Tuning an antibody against a Streptomyces DUF7739 protein

The target is a DUF7739 domain-containing protein from Streptomyces: MSSWSISHGTSEGGRLHCAYGSTAVLARHLAHVLSAADWRSIKWVFDRPRGAPFAVADTAASRIADVLYRACGHELMPEVWAVMAYDLAVTADRAAGSREPWTWT

The starting antibody Fv, with its heavy chain (HC) and light chain (LC) each numbered sequentially, is: VH: EVKLVESGGGLVKPGGSLKLSCTASGISILYKQMSWVRQIPEKRLEWVASINVIGKPYYPDSVKGRFTISRDNVRNILYLQMSSLRSEDTALYYCARGIGFGYWGQGTLVTVSS VL: DIVMTQAAFSNPVTLGTSASISCRSTKSIDESDRYSDLYWYLQKPGQSPQLLIYQISKRVSGVPDRFSSSGSGTDFTLRISRVEAEDVGVYYCAQSYGYTTTFGGGTKLEIK

Structure prediction before any mutation:
């Protein structure tokens, strides 16, 4: 199975698993409902090569979580993708709150 | 079928209180921003309150300190607690779902009159 | 303190012709501003408002392509080509900034 394993704050906690295909579809929905400026601010996370781990600083993770909460809460965001955006936002938010990097592996 | 149904409106004296409810069916509020918007019939719309997906509320200065928005995600109900009501609060109060207000109820009338 | 300005009435239009509705904001909508957006709503007689346009020019699914919206900065226009009887109502623009929203006063579209 080809998926991202996304940190949930501390390295001791469970991880969120997102199939590469699911993150690609989510990105299209994010681009559709977010303002151009909001999308540009987070697009780089979704443009990363599959299977190439990366980390996001806690301050950037906090800003990304806020953008994802707005996308989730947008009326035109379909419910399935709103759930995924919310779950992803929570992981970034928890990493920021723990002052740890938000990691995708 | 998606429905948002407001209730709790009525006649109240200045300085009084009312609590409005909005029951959603056929659609969940759990992952959406929810809002109240009011309208004097055939006059302008005015945003009154919003509550985001993590429960943080937002208000314009005209109602801040007097109104409290809250949500019960389990029961799928949005609330607006109004206090210190004034005649200028008389309006039809709509419940609206999502940023962008994609779904609206039919409204509940609040009349503030001595 | 954002103010959205619309004329209260459009010129009455003949069915099948075009109408334009203008909206002006005291706060510029800047492409770099993460928190700004512009919407158009229609309130048909006796009904609740309905969302037509978001992000200045994007139509909500199901809105006919005869509705279009354009503009930048502080000036925005909703155009309705081939006006139909069902288009009668009041059109509101609104600007969001962060979590706040301000509506224009509405423009009533009338058929001759």
């Amino acid at each position: 199975m080809s998926s991202w394993s996304i940190s949930h704050g501390t390295s001791e906690g469970g991880r969120l698993h997102c199939a590469y295909g699911s993150t690609a579809v989510l990105a299209r929905h994010l681009a559709h409902v977010l303002s151009a400026a909001d999308w540009r601010s987070i697009k780089w996370v979704f443009d990363r090569p599959r299977g190439a781990p990366f980390a996001v600083a806690d301050t950037a993770a906090s800003r990304i979580a806020d953008v994802l909460y707005r996308a989730c809460g947008h009326e035109l965001m379909p419910e399935v993708w709103a759930v995924m955006a919310y779950d992803l936002a929570v992981t970034a938010d928890r990493a920021a709150g723990s002052r740890e990097p938000w990691t995708w592996t | 079928e998606v429905k948002l149904v407001e209730s709790g409106g009525g006649l109240v004296k200045p300085g009084g209180s009312l609590k409005l409810s909005c029951t959603a069916s056929g659609i969940s509020i759990l992952y959406k921003q929810m809002s109240w918007v009011r309208q004097i019939p055939e006059k302008r719309l005015e945003w009154v309150a919003s509550i985001n997906v993590i429960g943080k509320p937002y208000y314009p200065d005209s109602v801040k300190g007097r109104f409290t928005i809250s949500r019960d995600n389990v029961r799928n109900i949005l609330y607006l607690q109004m206090s210190s009501l004034r005649s200028e609060d008389t309006a039809l109060y709509y419940c609206a779902r999502g940023i962008g207000f994609g779904y609206w109820g039919q409204g509940t009338l609040v009349t503030v009159s001595s | 303190d954002i103010v959205m300005t619309q004329a209260a009435f459009s010129n009455p239009v003949t069915l099948g012709t075009s109408a334009s509705i203008s909206c002006r904001s005291t706060k510029s909508i800047d492409e770099s501003d993460r928190y700004s957006d512009l919407y158009w709503y229609l309130q048909k007689p006796g009904q609740s408002p309905q969302l037509l346009i978001y992000q200045i020019s994007k139509r909500v699914s199901g809105v006919p392509d005869r509705f279009s919206s354009s503009g930048s900065g502080t000036d925005f226009t909703l155009r309705i080509s081939r006006v139909e009887a069902e288009d009668v109502g009041v059109y509101y623009c609104a600007q969001s900034y962060g979590y706040t929203t301000t509506f224009g006063g509405g423009t009533k579209l009338e058929i001759k």

Every structure and binding outcome here comes from computation, and none has been measured.

Does a trial swapping HC tyrosine 31 to lysine, HC lysine 32 to asparagine and LC arginine 34 to tyrosine enhance affinity, reduce it or leave it alone? It sharply reduces predicted affinity, so the starting design remains the parent, the best design so far. In the parent, HC Tyr31 lies against target Cys72, Val83 and Tyr86, HC Lys32 hydrogen-bonds to the target backbone at Cys72, His74 and Met77, and LC Arg34 rests on target Ala37, Asp38 and Ser41. The variant has no reliable modelled placement, perhaps because all these contacts are disturbed together.

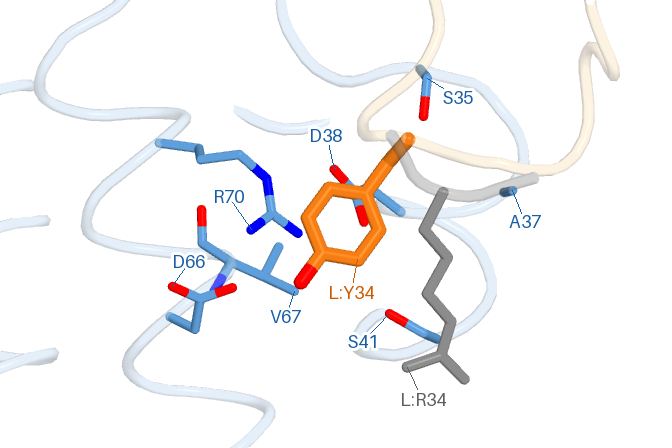
LC arginine 34 to tyrosine, overlaid on the parent's pose near target Ala37, Asp38 and Ser41, with the old side chain gray, the new one orange and target residues blue. The close-ups each come from a single predicted structure, whose polar contacts are dashed; only those that persist from model to model count as bonds in the text.

Is it fair to say that swapping LC tyrosine 54 to leucine and LC tyrosine 99 to glycine improves on the parent? No, predicted binding is far weaker, with no dependable pose. LC Tyr54, a framework residue, hydrogen-bonds to target His32 and touches His74 and Leu76, while LC Tyr99 leans on target Arg70. Removing both rings plausibly leaves those surfaces poorly covered.

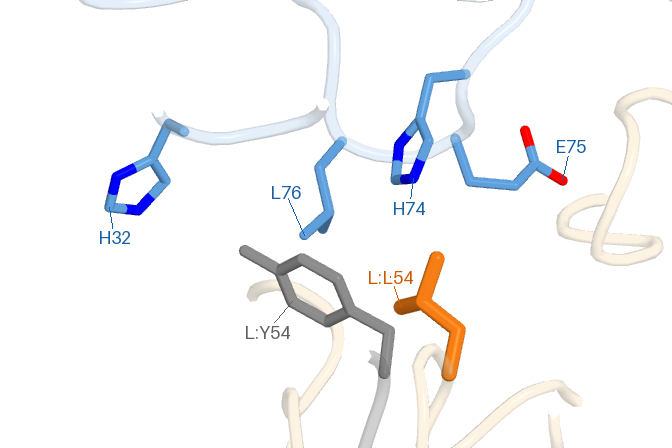
LC tyrosine 54 to leucine, beside target His32, His74 and Leu76.

Which way does affinity move with HC glycine 98 to leucine and LC aspartate 33 to lysine? Steeply downward in the prediction, which finds no convincing complex. HC Gly98 only grazes target Gly73 and Glu75, as LC Asp33 does target Ala37, so lost contacts explain little. Leucine may crowd or reshape the third HC binding loop.

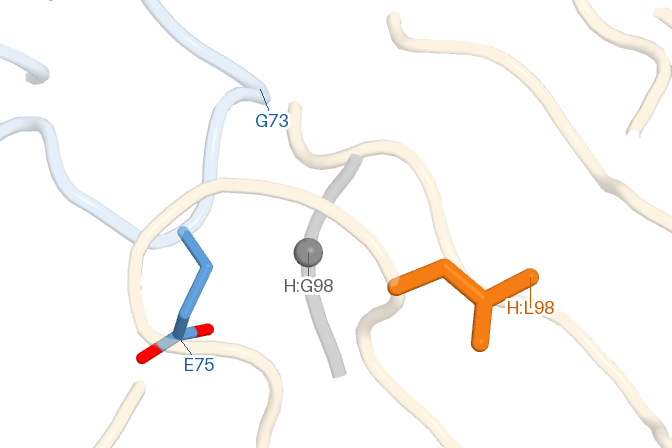
HC glycine 98 to leucine, overlaid on the parent's pose near target Gly73 and Glu75.

If a variant were built with HC lysine 32 to histidine, HC isoleucine 99 to valine and LC arginine 34 to glycine, would it beat the parent? Probably not; it is predicted to fall far short, and its placement is uncertain. HC Ile99 touches target Arg70, Gly73 and His74 and pairs backbone to backbone with Gly73 and Glu75. Valine could keep that pairing, so likelier causes are histidine's shorter reach toward the target backbone or the missing LC Arg34 side chain.

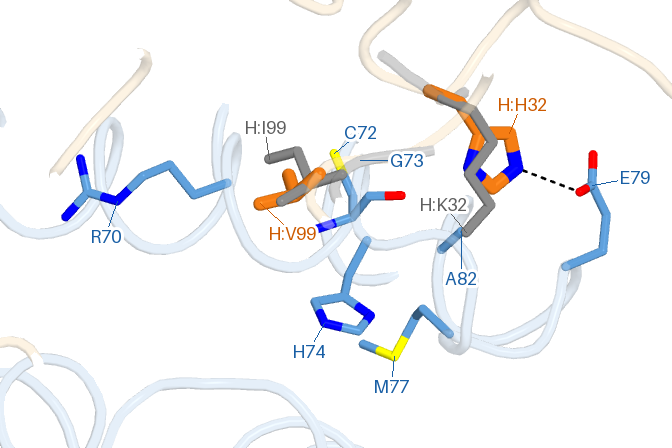
HC lysine 32 to histidine and HC isoleucine 99 to valine, near target Cys72, Gly73, His74 and Met77.

Relative to the parent, should HC valine 53 to threonine, HC tyrosine 103 to aspartate and LC serine 32 to aspartate raise or lower binding? They are expected to lower it greatly, and no clear pose emerges. HC Val53 nestles against target Tyr69 and Tyr86, HC Tyr103 meets target Glu75, and LC Ser32 brushes target Ala37 and Arg40. A polar group against the rings and an acid near the glutamate could both be costly.

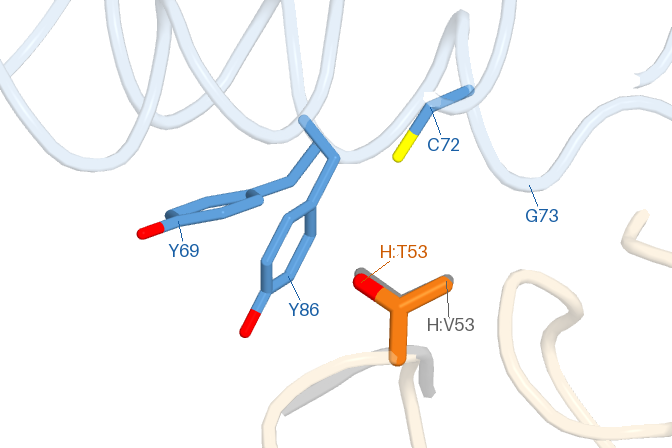
HC valine 53 to threonine, near target Tyr69 and Tyr86.

How would you class HC lysine 56 to arginine, LC arginine 34 to leucine and LC tyrosine 35 to phenylalanine: helpful, harmful or neutral? Very harmful to predicted binding, leaving no trustworthy arrangement. HC Lys56 has no lasting target contact, while LC Tyr35 lies against target Arg70. The LC swaps strip a charge and a hydroxyl from a loop facing target Asp38 and Arg70, a patch that may prefer polar partners.

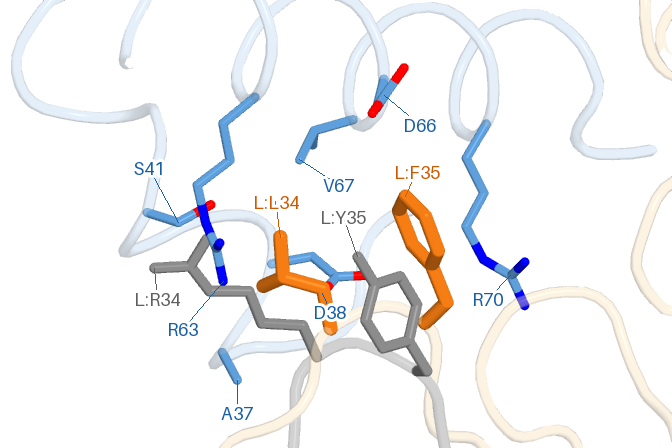
LC tyrosine 35 to phenylalanine and LC arginine 34 to leucine, near target Asp38 and Arg70.

Is it true that HC glycine 98 to aspartate with HC glycine 102 to leucine outperforms the parent? No, modelled binding is much poorer and the pose is unresolved. Both glycines skim target Glu75. An aspartate could repel that acid, and either new side chain could strain the loop.

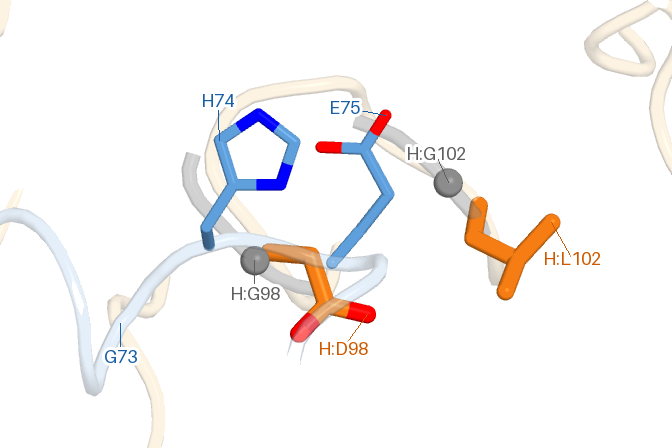
HC glycine 98 to aspartate and HC glycine 102 to leucine, near target Gly73, His74 and Glu75.

Where does affinity go with HC tyrosine 31 to isoleucine, HC glycine 98 to threonine and LC glutamate 31 to aspartate? Far down, by prediction, with no settled pose. Isoleucine may not match the broad ring that covers target Cys72, Val83 and Tyr86, and threonine again adds bulk at HC position 98. LC Glu31 has no persistent contact to lose.

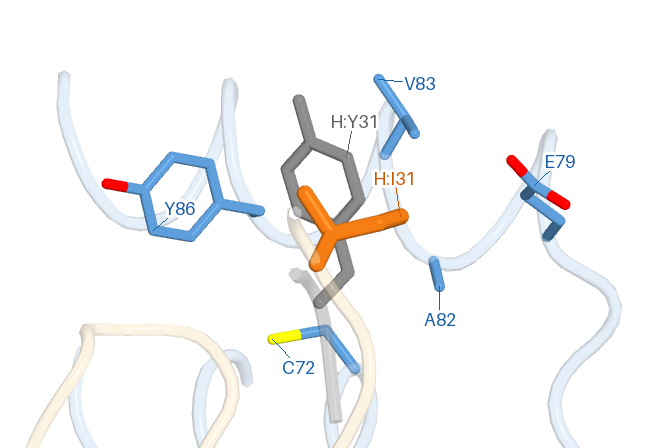
HC tyrosine 31 to isoleucine, near target Cys72, Val83 and Tyr86.

Would an antibody made with HC arginine 97 to glutamate, LC arginine 34 to leucine and LC tyrosine 35 to asparagine beat the parent? Probably not; computed binding falls far behind, and the antibody cannot be placed reliably. HC Arg97 forms a salt bridge with target Glu75, which glutamate would presumably turn into repulsion. The LC swaps also replace side chains resting on target Asp38 and Arg70.

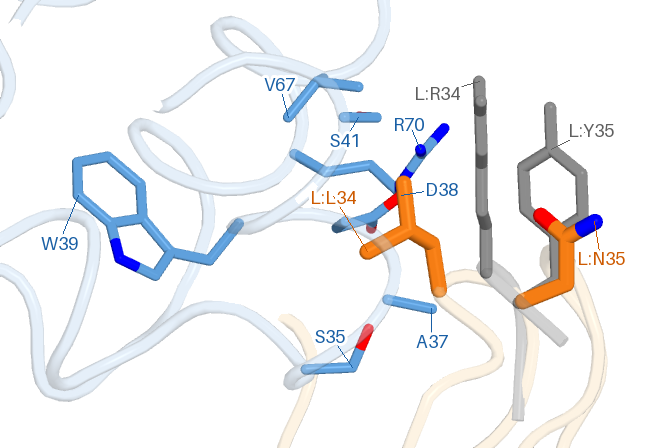
LC arginine 34 to leucine and LC tyrosine 35 to asparagine, overlaid on the parent's pose near target Asp38 and Arg70.

Should LC serine 36 to valine and LC tyrosine 54 to phenylalanine raise or lower binding against the parent? They are predicted to raise it, and both pass into the new parent. LC Val36 brushes target Ser35 just as serine does. LC Phe54 trades the hydrogen bond to target His32 for close packing and keeps Leu76, while HC Val53 gains target Cys72. The ring may matter more than its hydroxyl, though neither swap is tested alone.

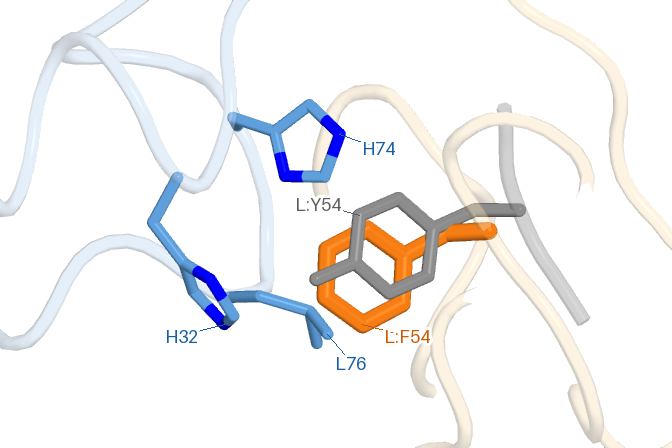
LC tyrosine 54 to phenylalanine, beside target His32, His74 and Leu76.

Is the combination of HC lysine 32 to arginine, HC valine 53 to isoleucine and LC tyrosine 99 to leucine enhancing, reducing or neutral? It reduces predicted affinity. HC Arg32 keeps hydrogen bonds to the target backbone at Cys72 and Met77 but loses His74, and HC Ile53 keeps valine's partners. LC Leu99 gives up target Arg70 and the hydrogen bond that tyrosine makes to Asp66 in this parent. HC Tyr31 also slips from target Cys72. These losses apparently outweigh new bonds from LC Arg34 to target Ser35 and Asp38.

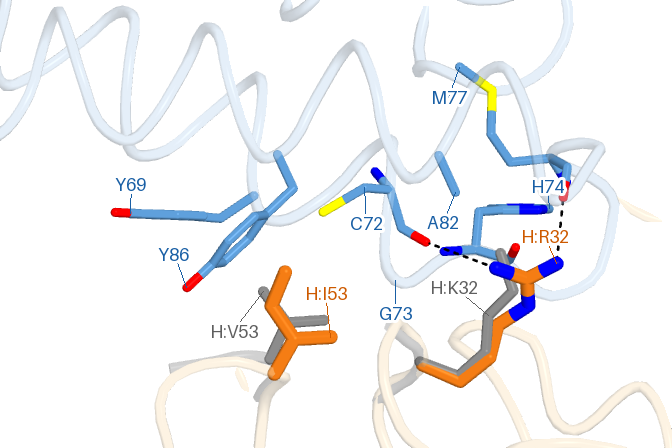
HC lysine 32 to arginine and HC valine 53 to isoleucine, near target Tyr69, Cys72, His74 and Met77.

Can we say that HC arginine 97 to serine with LC arginine 34 to valine outdoes the parent? No, it is predicted to bind far worse, without a credible pose. LC Arg34 only grazes target Ala37 in this comparison, so removing the salt bridge between HC Arg97 and target Glu75 seems the likelier cause.

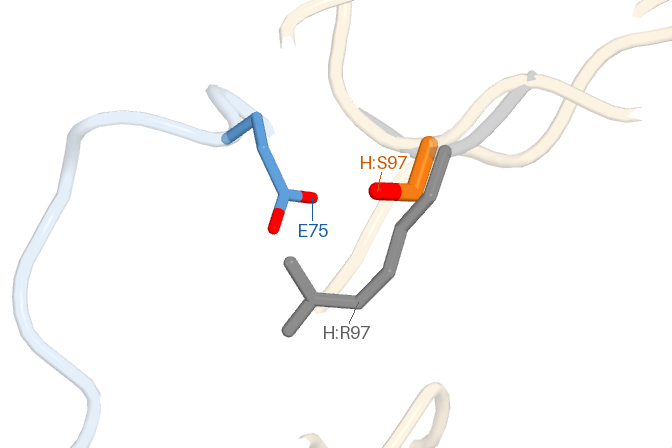
HC arginine 97 to serine, beside target Glu75.

In which direction do HC tyrosine 31 to phenylalanine, HC tyrosine 103 to serine and LC tyrosine 39 to arginine push affinity? Downward, as modelled. HC Phe31 holds target Val83 and Tyr86 but drops Cys72, HC Ser103 misses target Glu75, and LC Arg39 loses a faint touch on target His74. Target Glu75 rearranges its hydrogen bonds to the HC backbone and loses its salt bridge to HC Arg97, which may explain the decline. LC Phe54 also leaves target His32.

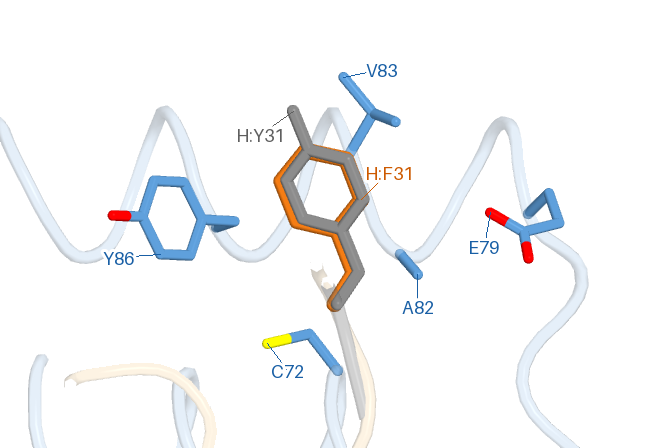
HC tyrosine 31 to phenylalanine, near target Cys72, Val83 and Tyr86.

Supposing HC arginine 97 to glycine, HC isoleucine 99 to glycine and LC tyrosine 99 to tryptophan were made, would the result top the parent? Probably not; predicted binding is far lower, with no definite pose. The glycines remove the salt bridge to target Glu75 and the side chain covering Gly73 and His74, and may loosen the loop. Whether tryptophan suits target Asp66 and Arg70 remains unknown.

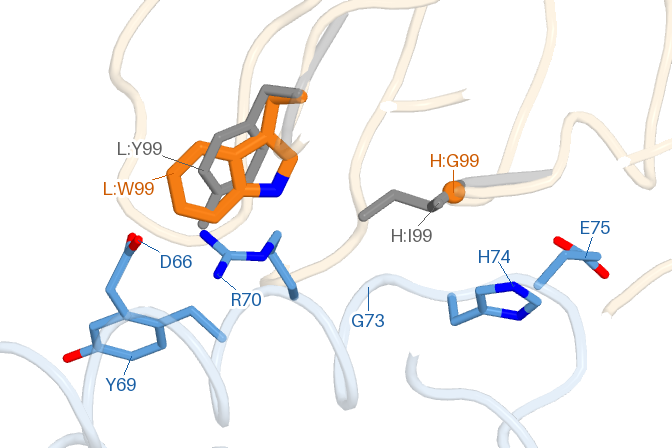
LC tyrosine 99 to tryptophan and HC isoleucine 99 to glycine, overlaid on the parent's pose near target Asp66, Arg70 and Gly73.

Compared with the parent, would HC isoleucine 99 to valine, LC valine 36 to tyrosine and LC serine 96 to glutamate raise or lower binding? Raise it, the prediction says, and all three join the parent. Where serine has no lasting contact, LC Glu96 forms a salt bridge with target Arg70, a plausible but unproven source of the gain. HC Val99 releases that arginine but keeps its backbone pairing, and LC Tyr36 lightly touches target Ser35, Asp38 and Arg70. LC Tyr35 gains target Asp38 and Val67, while HC Lys32 loses target Cys72 and Gly73, and HC Tyr103 leaves target Glu75.

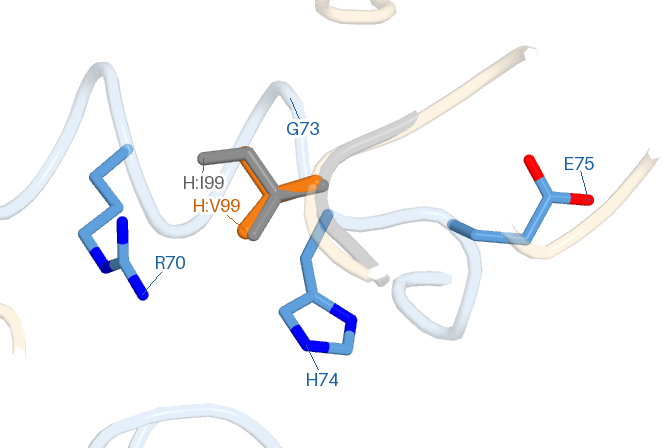
HC isoleucine 99 to valine, near target Arg70, Gly73, His74 and Glu75.

Do LC arginine 34 to asparagine, LC aspartate 37 to lysine and LC tyrosine 99 to asparagine count as a gain, a loss or neither? A large loss in predicted affinity. LC Asn34 forfeits this parent's salt bridge to target Asp38 and its contact with Ala37. LC Lys37 picks up that acid but sits near target Arg70, where the aspartate's negative charge probably fits better. LC Tyr35 loses target Asp38, Val67 and Arg70. LC Asn99 merely grazes target Arg70, replacing a tyrosine that now has no stable contact.

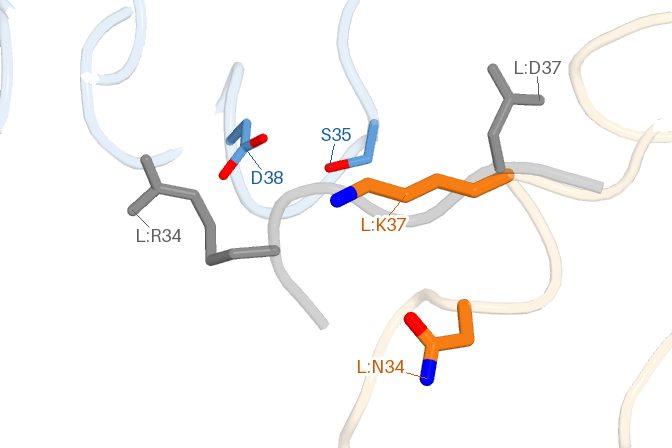
LC arginine 34 to asparagine and LC aspartate 37 to lysine, near target Ser35 and Asp38, with the parent overlaid on the new pose.

The best design overall, predicted to bind far better than the start through a confidently modelled interface, carries HC Val99, LC Tyr36, LC Phe54 and LC Glu96: VH: EVKLVESGGGLVKPGGSLKLSCTASGISILYKQMSWVRQIPEKRLEWVASINVIGKPYYPDSVKGRFTISRDNVRNILYLQMSSLRSEDTALYYCARGVGFGYWGQGTLVTVSS VL: DIVMTQAAFSNPVTLGTSASISCRSTKSIDESDRYYDLYWYLQKPGQSPQLLIFQISKRVSGVPDRFSSSGSGTDFTLRISRVEAEDVGVYYCAQEYGYTTTFGGGTKLEIK

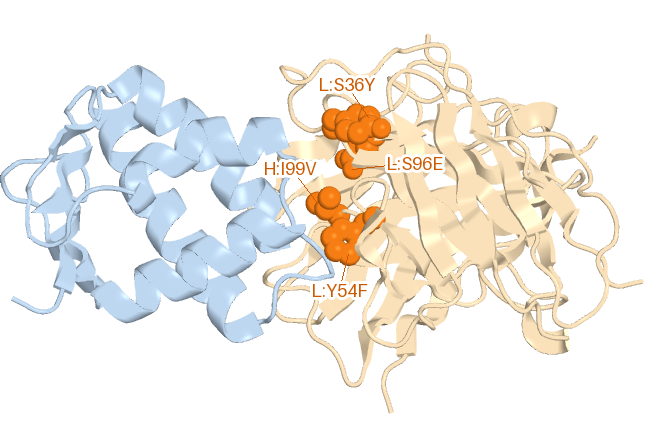
The whole final complex, with the target pale blue, the antibody pale orange and side chains that differ from the start as orange spheres.

The predictions favor a binder that grips the target from Cys72 to Met77, where a helix runs into a loop. That means lysine at HC 32 for hydrogen bonds to the target backbone, with main-chain pairing from HC Gln33 and a branched hydrophobic residue at HC 99. They also favor matched charges: HC Arg97 for target Glu75, LC Arg34 for target Asp38 and LC Glu96 for target Arg70.

Around these, they favor rings and nonpolar side chains: HC Tyr31 on target Val83 and Tyr86, HC Val53 and Ile54 on target Tyr69, LC Tyr35 on target Val67 and Arg70, and LC Phe54 on target His32, His74 and Leu76. Because every trial combines swaps, these preferences are inferences. With that caution, the predictions argue against removing either arginine, giving up those rings, adding side chains at HC Gly98, or placing like charges beside target Arg70 or Glu75.